The target is a DUF234 domain-containing protein from Holdemanella.

Target sequence: CSSLLKSLIELNIVEKIYPVTEKESSRKTIYEIKDTMFLFWYKFVRPNYSNIQMGLGHIMYGQYVKPKISDYMGYVFEKMCTEYIYQEQVFLTLPFVPEKIGKWWGNDPTRKEEAEIDIVAINSDSCLLCECKWRNKELDSRVLTVLNSRKDIFKYKNKSLMAFSKSGFTEDAIEYAKNNDIRLVSFEMM

Starting minibinder sequence: DDVEDFVDFIVLSHRMDYDGYKFFVDFIIELFKNSDSLDEEVREEIEELADAFRETADDLEDDEDDKEIKKFLRKYADELEEILEEKS

Every structure here is computed, and every verdict on binding comes from those predicted interfaces rather than from measurement.

## Mutant 1: D2E, E45Y

D2E with E45Y yields a binder predicted to grip the target less firmly than the starting design. On the binder's third helix, E45 hydrogen-bonds to target Y61 and forms a salt bridge with target K66. Tyrosine keeps the hydrogen bond but has no charge to offer the lysine. In the first helix, E2 loses the hydrogen bond that D2 makes to target N136, although binder D5 picks one up. Either loss could be responsible, and both edits are dropped.

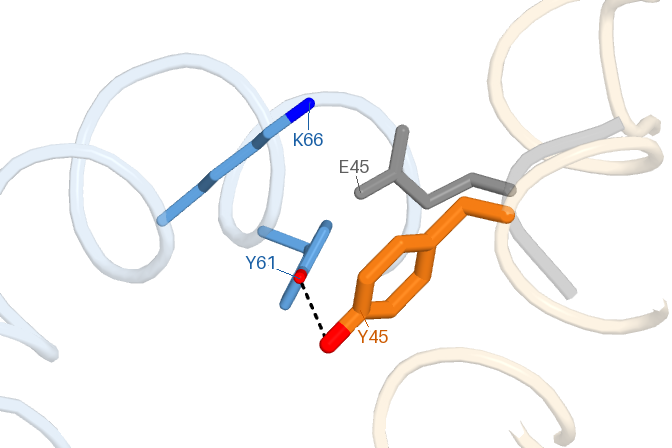
E45Y beside target Y61 and K66, with the old side chain in gray, the new one in orange and target residues in blue. Dashes in these pictures mark polar contacts in a single prediction; a bond that most other predictions lack is treated as absent in the text.

## Mutant 2: F27H, S37A

Following F27H and S37A, predicted binding is reduced. F27, on the binder's second helix, lies among the target's hydrophobic F40, F44, V45, I52 and V65. Histidine adds a hydrogen bond to the F44 backbone but no longer reaches I52 or V65. Loop position 37 only grazes target H58 either way, so the likelier cause is a polar ring in a greasy site. Neither edit is kept.

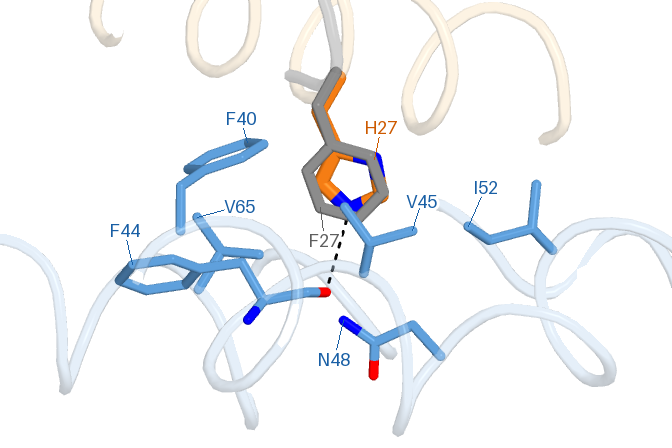
F27H among target F40, F44, V45, I52 and V65.

## Mutant 3: D5N, Y18F

With D5N and Y18F in place, the binder is predicted to outperform the starting design. In the first helix, N5 gives up a salt bridge with target K166 and gains a hydrogen bond to target W134, while binder D8 still pairs with the lysine. Loop residue 18 lies against target V76, K79, M80 and E83 with or without its hydroxyl, and phenylalanine may better suit their nonpolar parts. The credit cannot be divided, and both edits carry forward in the best design so far.

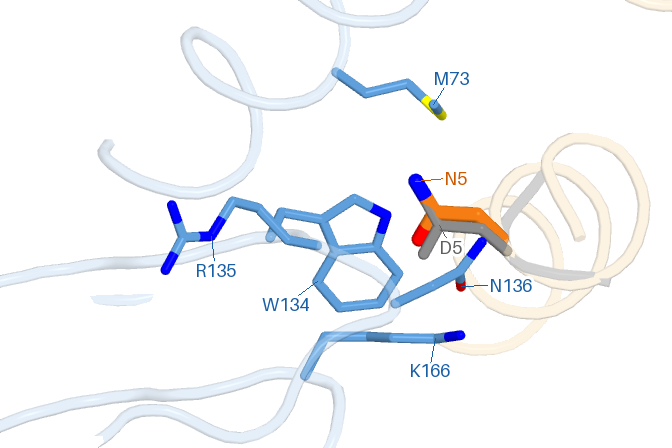
D5N near target W134, N136 and K166.

## Mutant 4: M16F, L38K

In the model, binding by the M16F, L38K mutant trails that of the best design so far. F16, on the first helix, meets the same target residues as methionine: M80, E83, Y84 and M190. Loop position 38 has no lasting contact before or after. Elsewhere the contacts shift, with binder D36 losing its backbone hydrogen bond to target G55 and binder N34 gaining one to target L56. The edited side chains' own contacts do not explain the decline, and the pair is set aside.

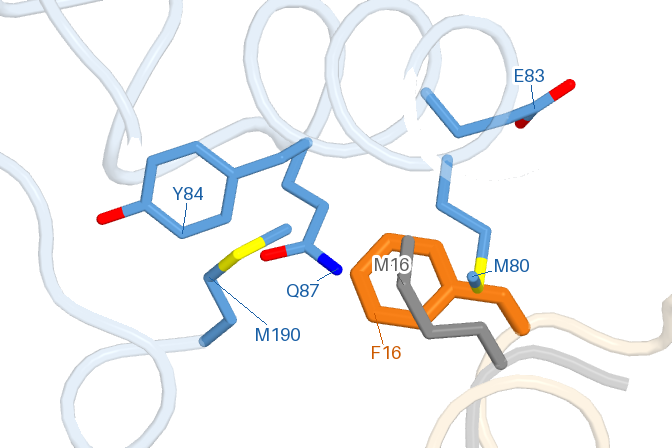
M16F against target M80, E83, Y84 and M190.

## Mutant 5: F23V, L31F, F32L

The F23V, L31F, F32L mutant is expected to bind far less strongly. All these edits fall on the second helix. V23 keeps target M37 but loses F40 and V45, and L32 lets go of target Y61. L31 sits among target I52, G57, Y61 and V65, and the bulkier phenylalanine trades G57 for M60. Binder F24 and F27 also lose contacts, which suggests that the helix seats less well as a whole. The edits are discarded.

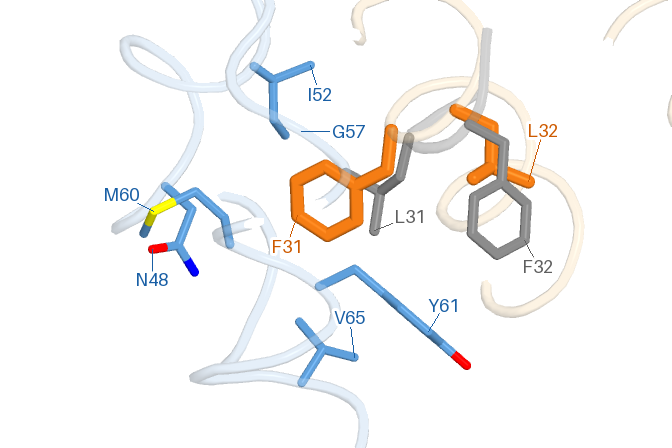
L31F and F32L near target I52, G57, M60, Y61 and V65.

## Mutant 6: D1E, F9I, S13R

D1E, F9I and S13R yield a binder predicted to hold the target much less firmly, with no reliable placement from which to read new contacts. Beforehand, binder D1 hydrogen-bonds to target N136, F9 nestles against target M73, V76, M80 and W134, and S13 brushes M80. Isoleucine may underfill the ring's space, or arginine may put bulk and charge too close to that hydrophobic patch. None is kept.

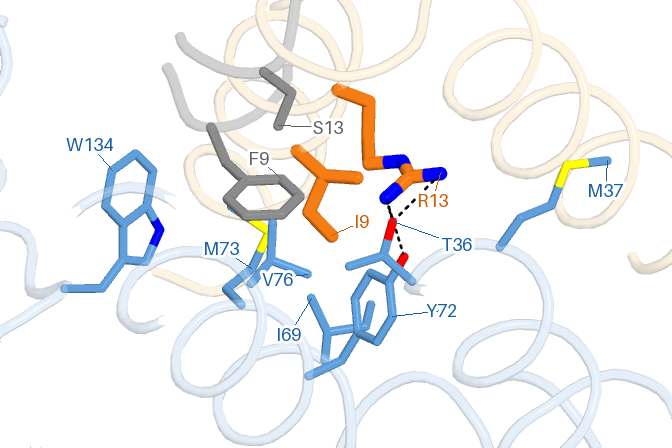
F9I and S13R, with target residues including M73, V76 and W134.

## Mutant 7: F24L, L31V, S35R

Following F24L, L31V and S35R, modelled binding falls sharply, and the binder's position becomes uncertain. In the best design so far, F24 touches target F40, F44, I69 and Y72, L31 fills the site beside target I52 and Y61, and loop residue S35 hydrogen-bonds to target H58. Valine has less reach than leucine, and arginine is unlikely to reproduce serine's close-range bonds. These remain possible causes, and all the edits are dropped.

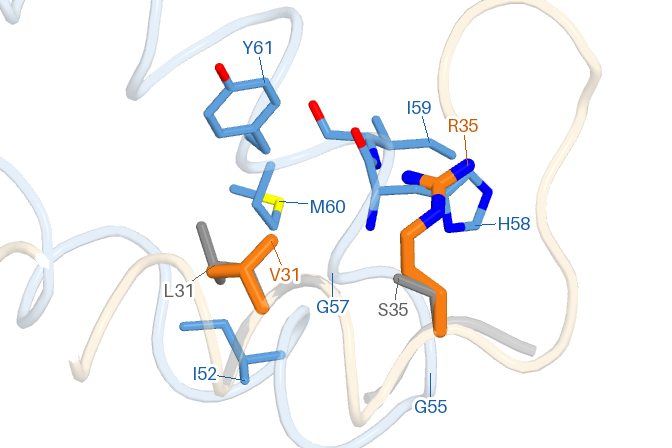
L31V and S35R laid onto the earlier design's pose, near target I52, G57, H58 and Y61.

## Mutant 8: F6W, D8N

With F6W and D8N in place, the binder is predicted to underperform the best design so far by a wide margin. On the first helix, F6 rests against target I69 and M73, whereas the larger tryptophan contacts Y61 instead. N8 stays beside target W134 and F187 but loses the salt bridge to K166. Since binder position 5 is already neutral, this plausibly leaves the lysine without an acidic partner. Either edit could account for the drop, and neither is retained.

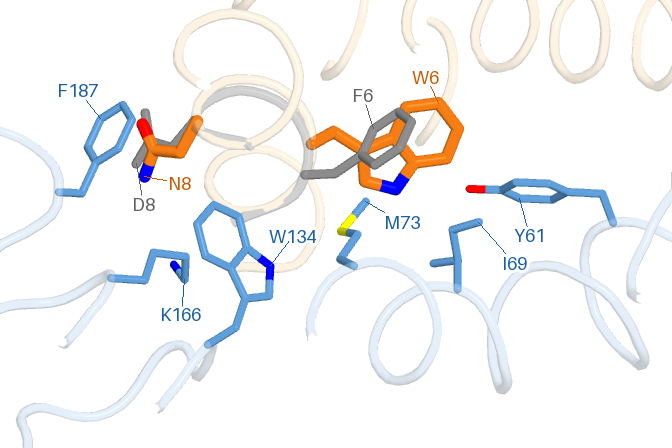
D8N and F6W with target Y61, I69, M73, W134, K166 and F187.

## Mutant 9: L31R, F32Y

Predicted binding by the L31R, F32Y mutant falls far behind that of the best design so far, and no dependable complex emerges. F32Y adds only a hydroxyl to a ring that touches target Y61. L31R brings a long, charged side chain to the nonpolar site around target I52 and V65, making it the stronger suspect. Both edits are dropped.

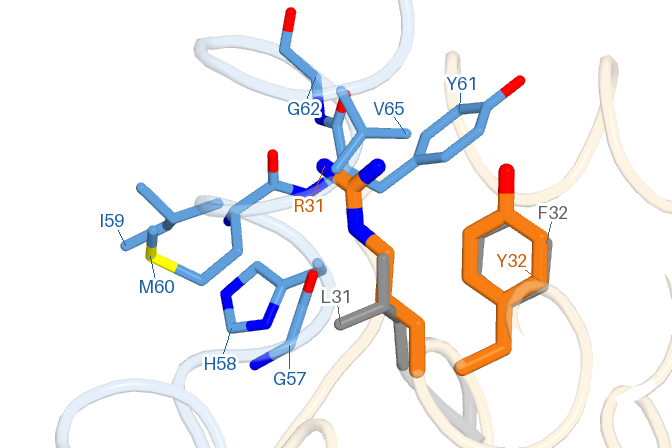
L31R and F32Y laid onto the earlier design's pose, near target G57, M60, Y61 and V65.

## Mutant 10: F9H, L12I, L31S

The F9H, L12I, L31S mutant is expected to bind much more weakly, and the model cannot settle on where it sits. Histidine and serine bring polarity to the hydrophobic sites of binder F9 and L31. Isoleucine moves the branch point of binder L12, which fits among target F77, M80, W134, F187 and M190. Both contacting stretches of helix are probably disturbed at once, and nothing carries forward.

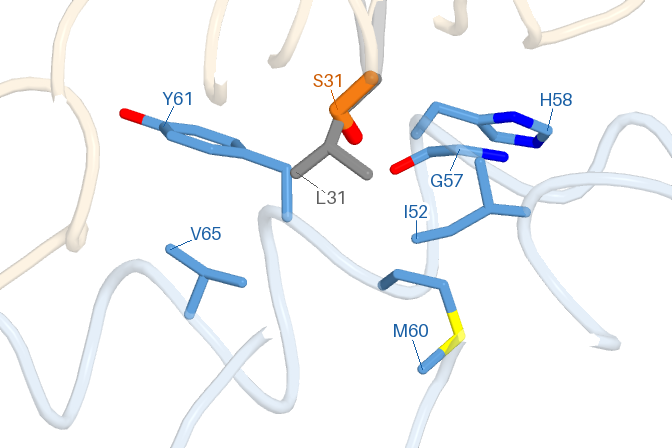
L31S laid onto the earlier design's pose, among target I52, G57, Y61 and V65.

## Mutant 11: H14Y, F23V

H14Y with F23V yields a binder predicted to grip about as firmly as the best design so far. Position 14, on the first helix, has no consistent target contact in either form. V23 keeps target M37 and F40 and loses V45, while binder F27 gains target V65. A large ring at 23 thus appears dispensable, which points toward the edits at 31 and 32 as the trouble in mutant 5. The best design so far is unchanged.

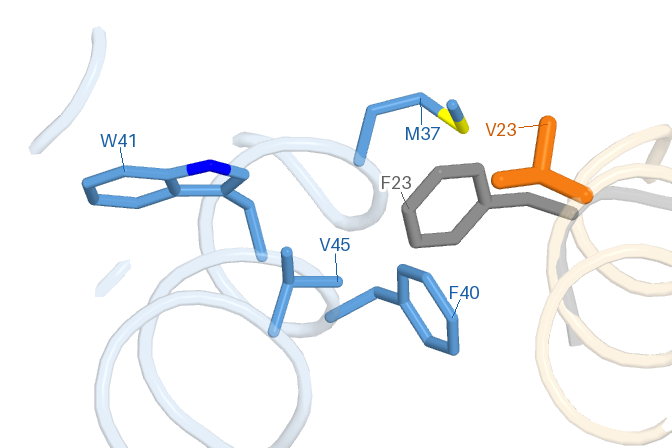
F23V beside target M37, F40, W41 and V45.

## Mutant 12: F9A, F23D, S35P

Following F9A, F23D and S35P, predicted binding is greatly reduced, with no trustworthy arrangement of the two chains. Alanine removes the ring that lies against target M73, V76, M80 and W134. Aspartate brings a charge to the nonpolar surface of target M37, F40 and V45. Proline lacks the hydroxyl that serine offers target H58, and it constrains the binder's loop. Any of these could be costly, and all are discarded.

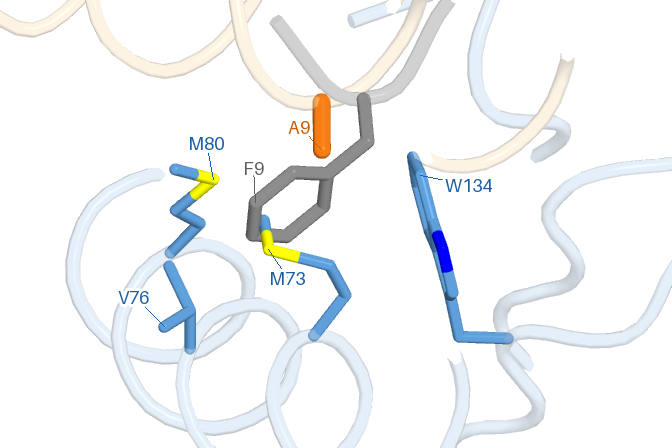
F9A with target M73, V76, M80 and W134.

## Mutant 13: F9M, L12F

With F9M and L12F in place, the binder is predicted to underperform the best design so far. M9 keeps most of the old contacts, exchanging target M80 for F77. F12 retains target W134 and F187 but loses F77, M80 and M190. Binder D8 also comes away from W134 and F187. Hydrophobicity alone seems insufficient here, as the first helix apparently needs side chains of the right shape. Neither edit is kept.

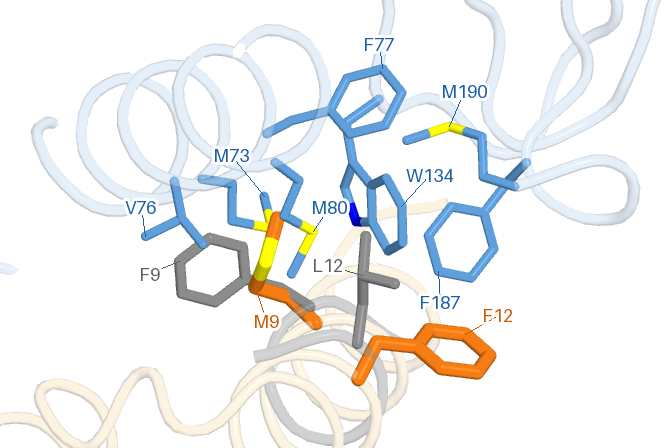
F9M and L12F among target M73, V76, F77, M80, W134, F187 and M190.

## Mutant 14: V11L, F27M

Computed binding by the V11L, F27M mutant trails far behind that of the best design so far, and its placement is unreliable. V11, on the first helix, has no steady hold on the target. Methionine at 27 gives up the ring that meets target F40, F44, V45 and I52, but it remains hydrophobic. The known contacts do not explain so large a loss, and both edits are dropped.

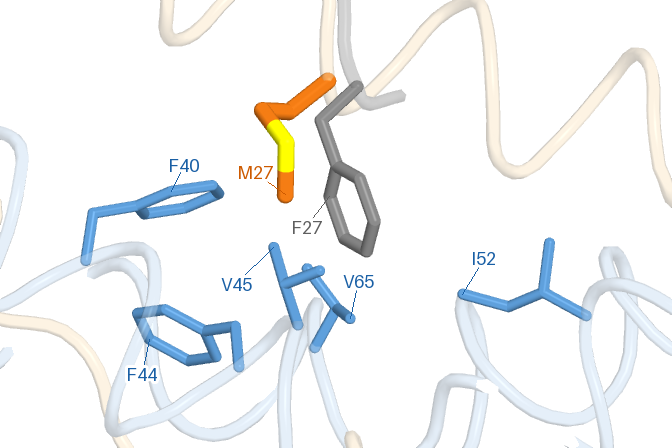
F27M laid onto the earlier design's pose, among target F40, F44, V45, I52 and V65.

## Mutant 15: L12M, M16G, F27N

The L12M, M16G, F27N mutant is expected to bind less strongly. M12 loses target F77 and M190. G16, with no side chain, only skims target M80 and E83 and may loosen the first helix. Polar N27 keeps only target F40. Binder D8 again leaves target W134 and F187, as it does with phenylalanine at 12. Thinner hydrophobic contact on both helices is a likely cause, and the edits are set aside.

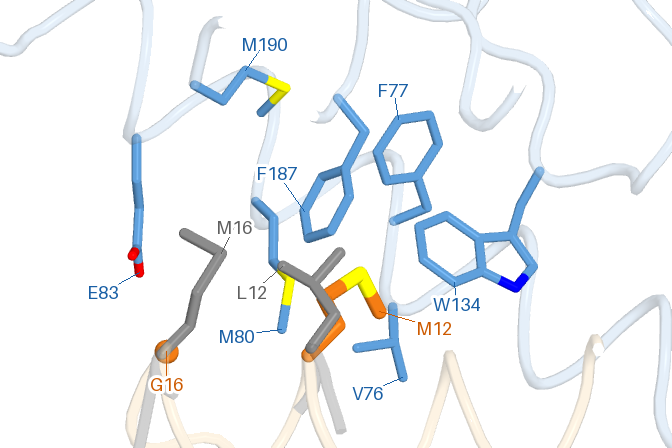
L12M and M16G near target F77, M80, E83, W134, F187 and M190.

## Mutant 16: F23G, F27L

F23G with F27L yields a binder predicted to grip about as firmly as the best design so far. G23 has no sustained contact, and L27 merely brushes target V65. Binder F24 gains target V65 and binder L31 gains target M60, which may compensate, but the contacts do not fully explain this tolerance. Neither ring appears essential, so the loss in mutant 14 is hard to blame simply on removing an aromatic. The edits are not adopted.

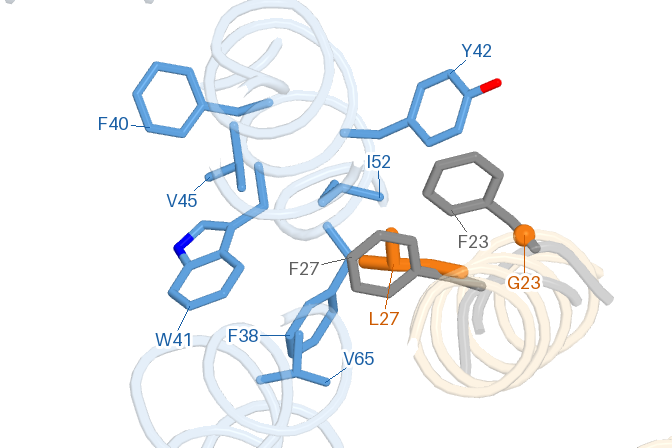
F27L and F23G near target F40, W41, V45, I52 and V65.

## Mutant 17: M16F, F24V, E45D

Following M16F, F24V and E45D, predicted binding is enhanced. F16 covers target M80, E83, Y84 and M190, as methionine does. V24 keeps target F40 and Y72 while giving up F44 and I69. The shorter D45 preserves both the hydrogen bond to target Y61 and the salt bridge to target K66. Binder V42 now meets Y61, and binder D2 hydrogen-bonds to target N136. The smaller side chains may let the helices settle better, but no edit is isolated, and M16F also appears in the weaker mutant 4. All three carry forward.

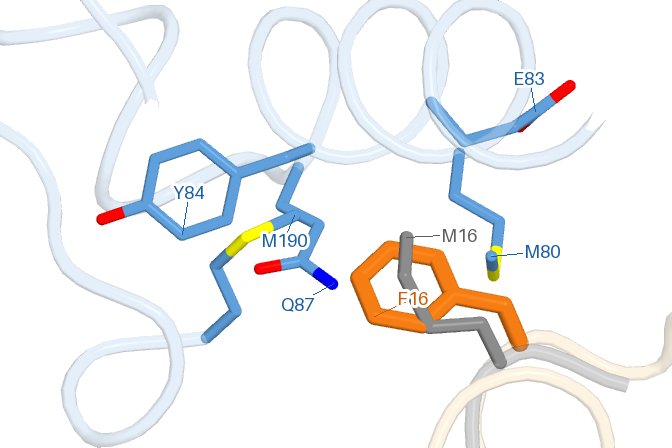
M16F with target M80, E83, Y84, Q87 and M190.

## What the predictions favor

Mutant 17 is the best design overall, carrying D5N, M16F, Y18F, F24V and E45D. It is predicted to bind far better than the starting design, with a confidently modelled interface.

Final sequence: DDVENFVDFIVLSHRFDFDGYKFVVDFIIELFKNSDSLDEEVREDIEELADAFRETADDLEDDEDDKEIKKFLRKYADELEEILEEKS

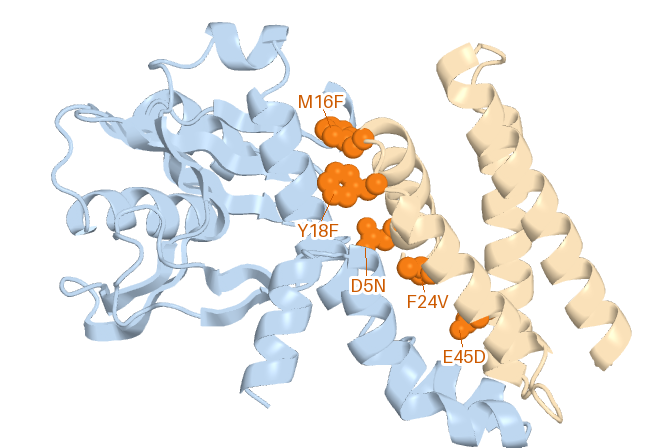
The final complex, with the target in pale blue, the binder in pale orange and the side chains that differ from the start as orange spheres.

The predictions favor closely fitted hydrophobic side chains on the binder's first two helices, though each position is judged only from combined edits. Binder F9 and L12 serve the target patch around M73, V76, F77, M80, W134 and F187, and L31 serves the site between target I52, G57, Y61 and V65. Every mutant that alters one of these fares worse, even when the replacement is hydrophobic. Phenylalanines at binder 16 and 18 extend the cover around target M80 and E83, while binder F6 and F32 rest on target M73 and Y61.

The surface around target F40 is more forgiving of size. Binder position 23 tolerates valine or glycine, 24 takes valine, and 27 accepts leucine alongside G23, although the mutant with methionine at 27 fares poorly.

Around these hydrophobic contacts, the predictions favor acids at binder 8 and 45 for target K166 and K66, asparagine at 5 for target W134, and aspartate at 2 for target N136. They also favor keeping the binder's N34 to S37 loop, including S35, hydrogen-bonded along target G55 to H58. The changes to avoid are polar or charged residues at binder 9, 27 and 31, a charge at 23, extra bulk at 6, 12 or 31, and loss of the acids at 8 and 45.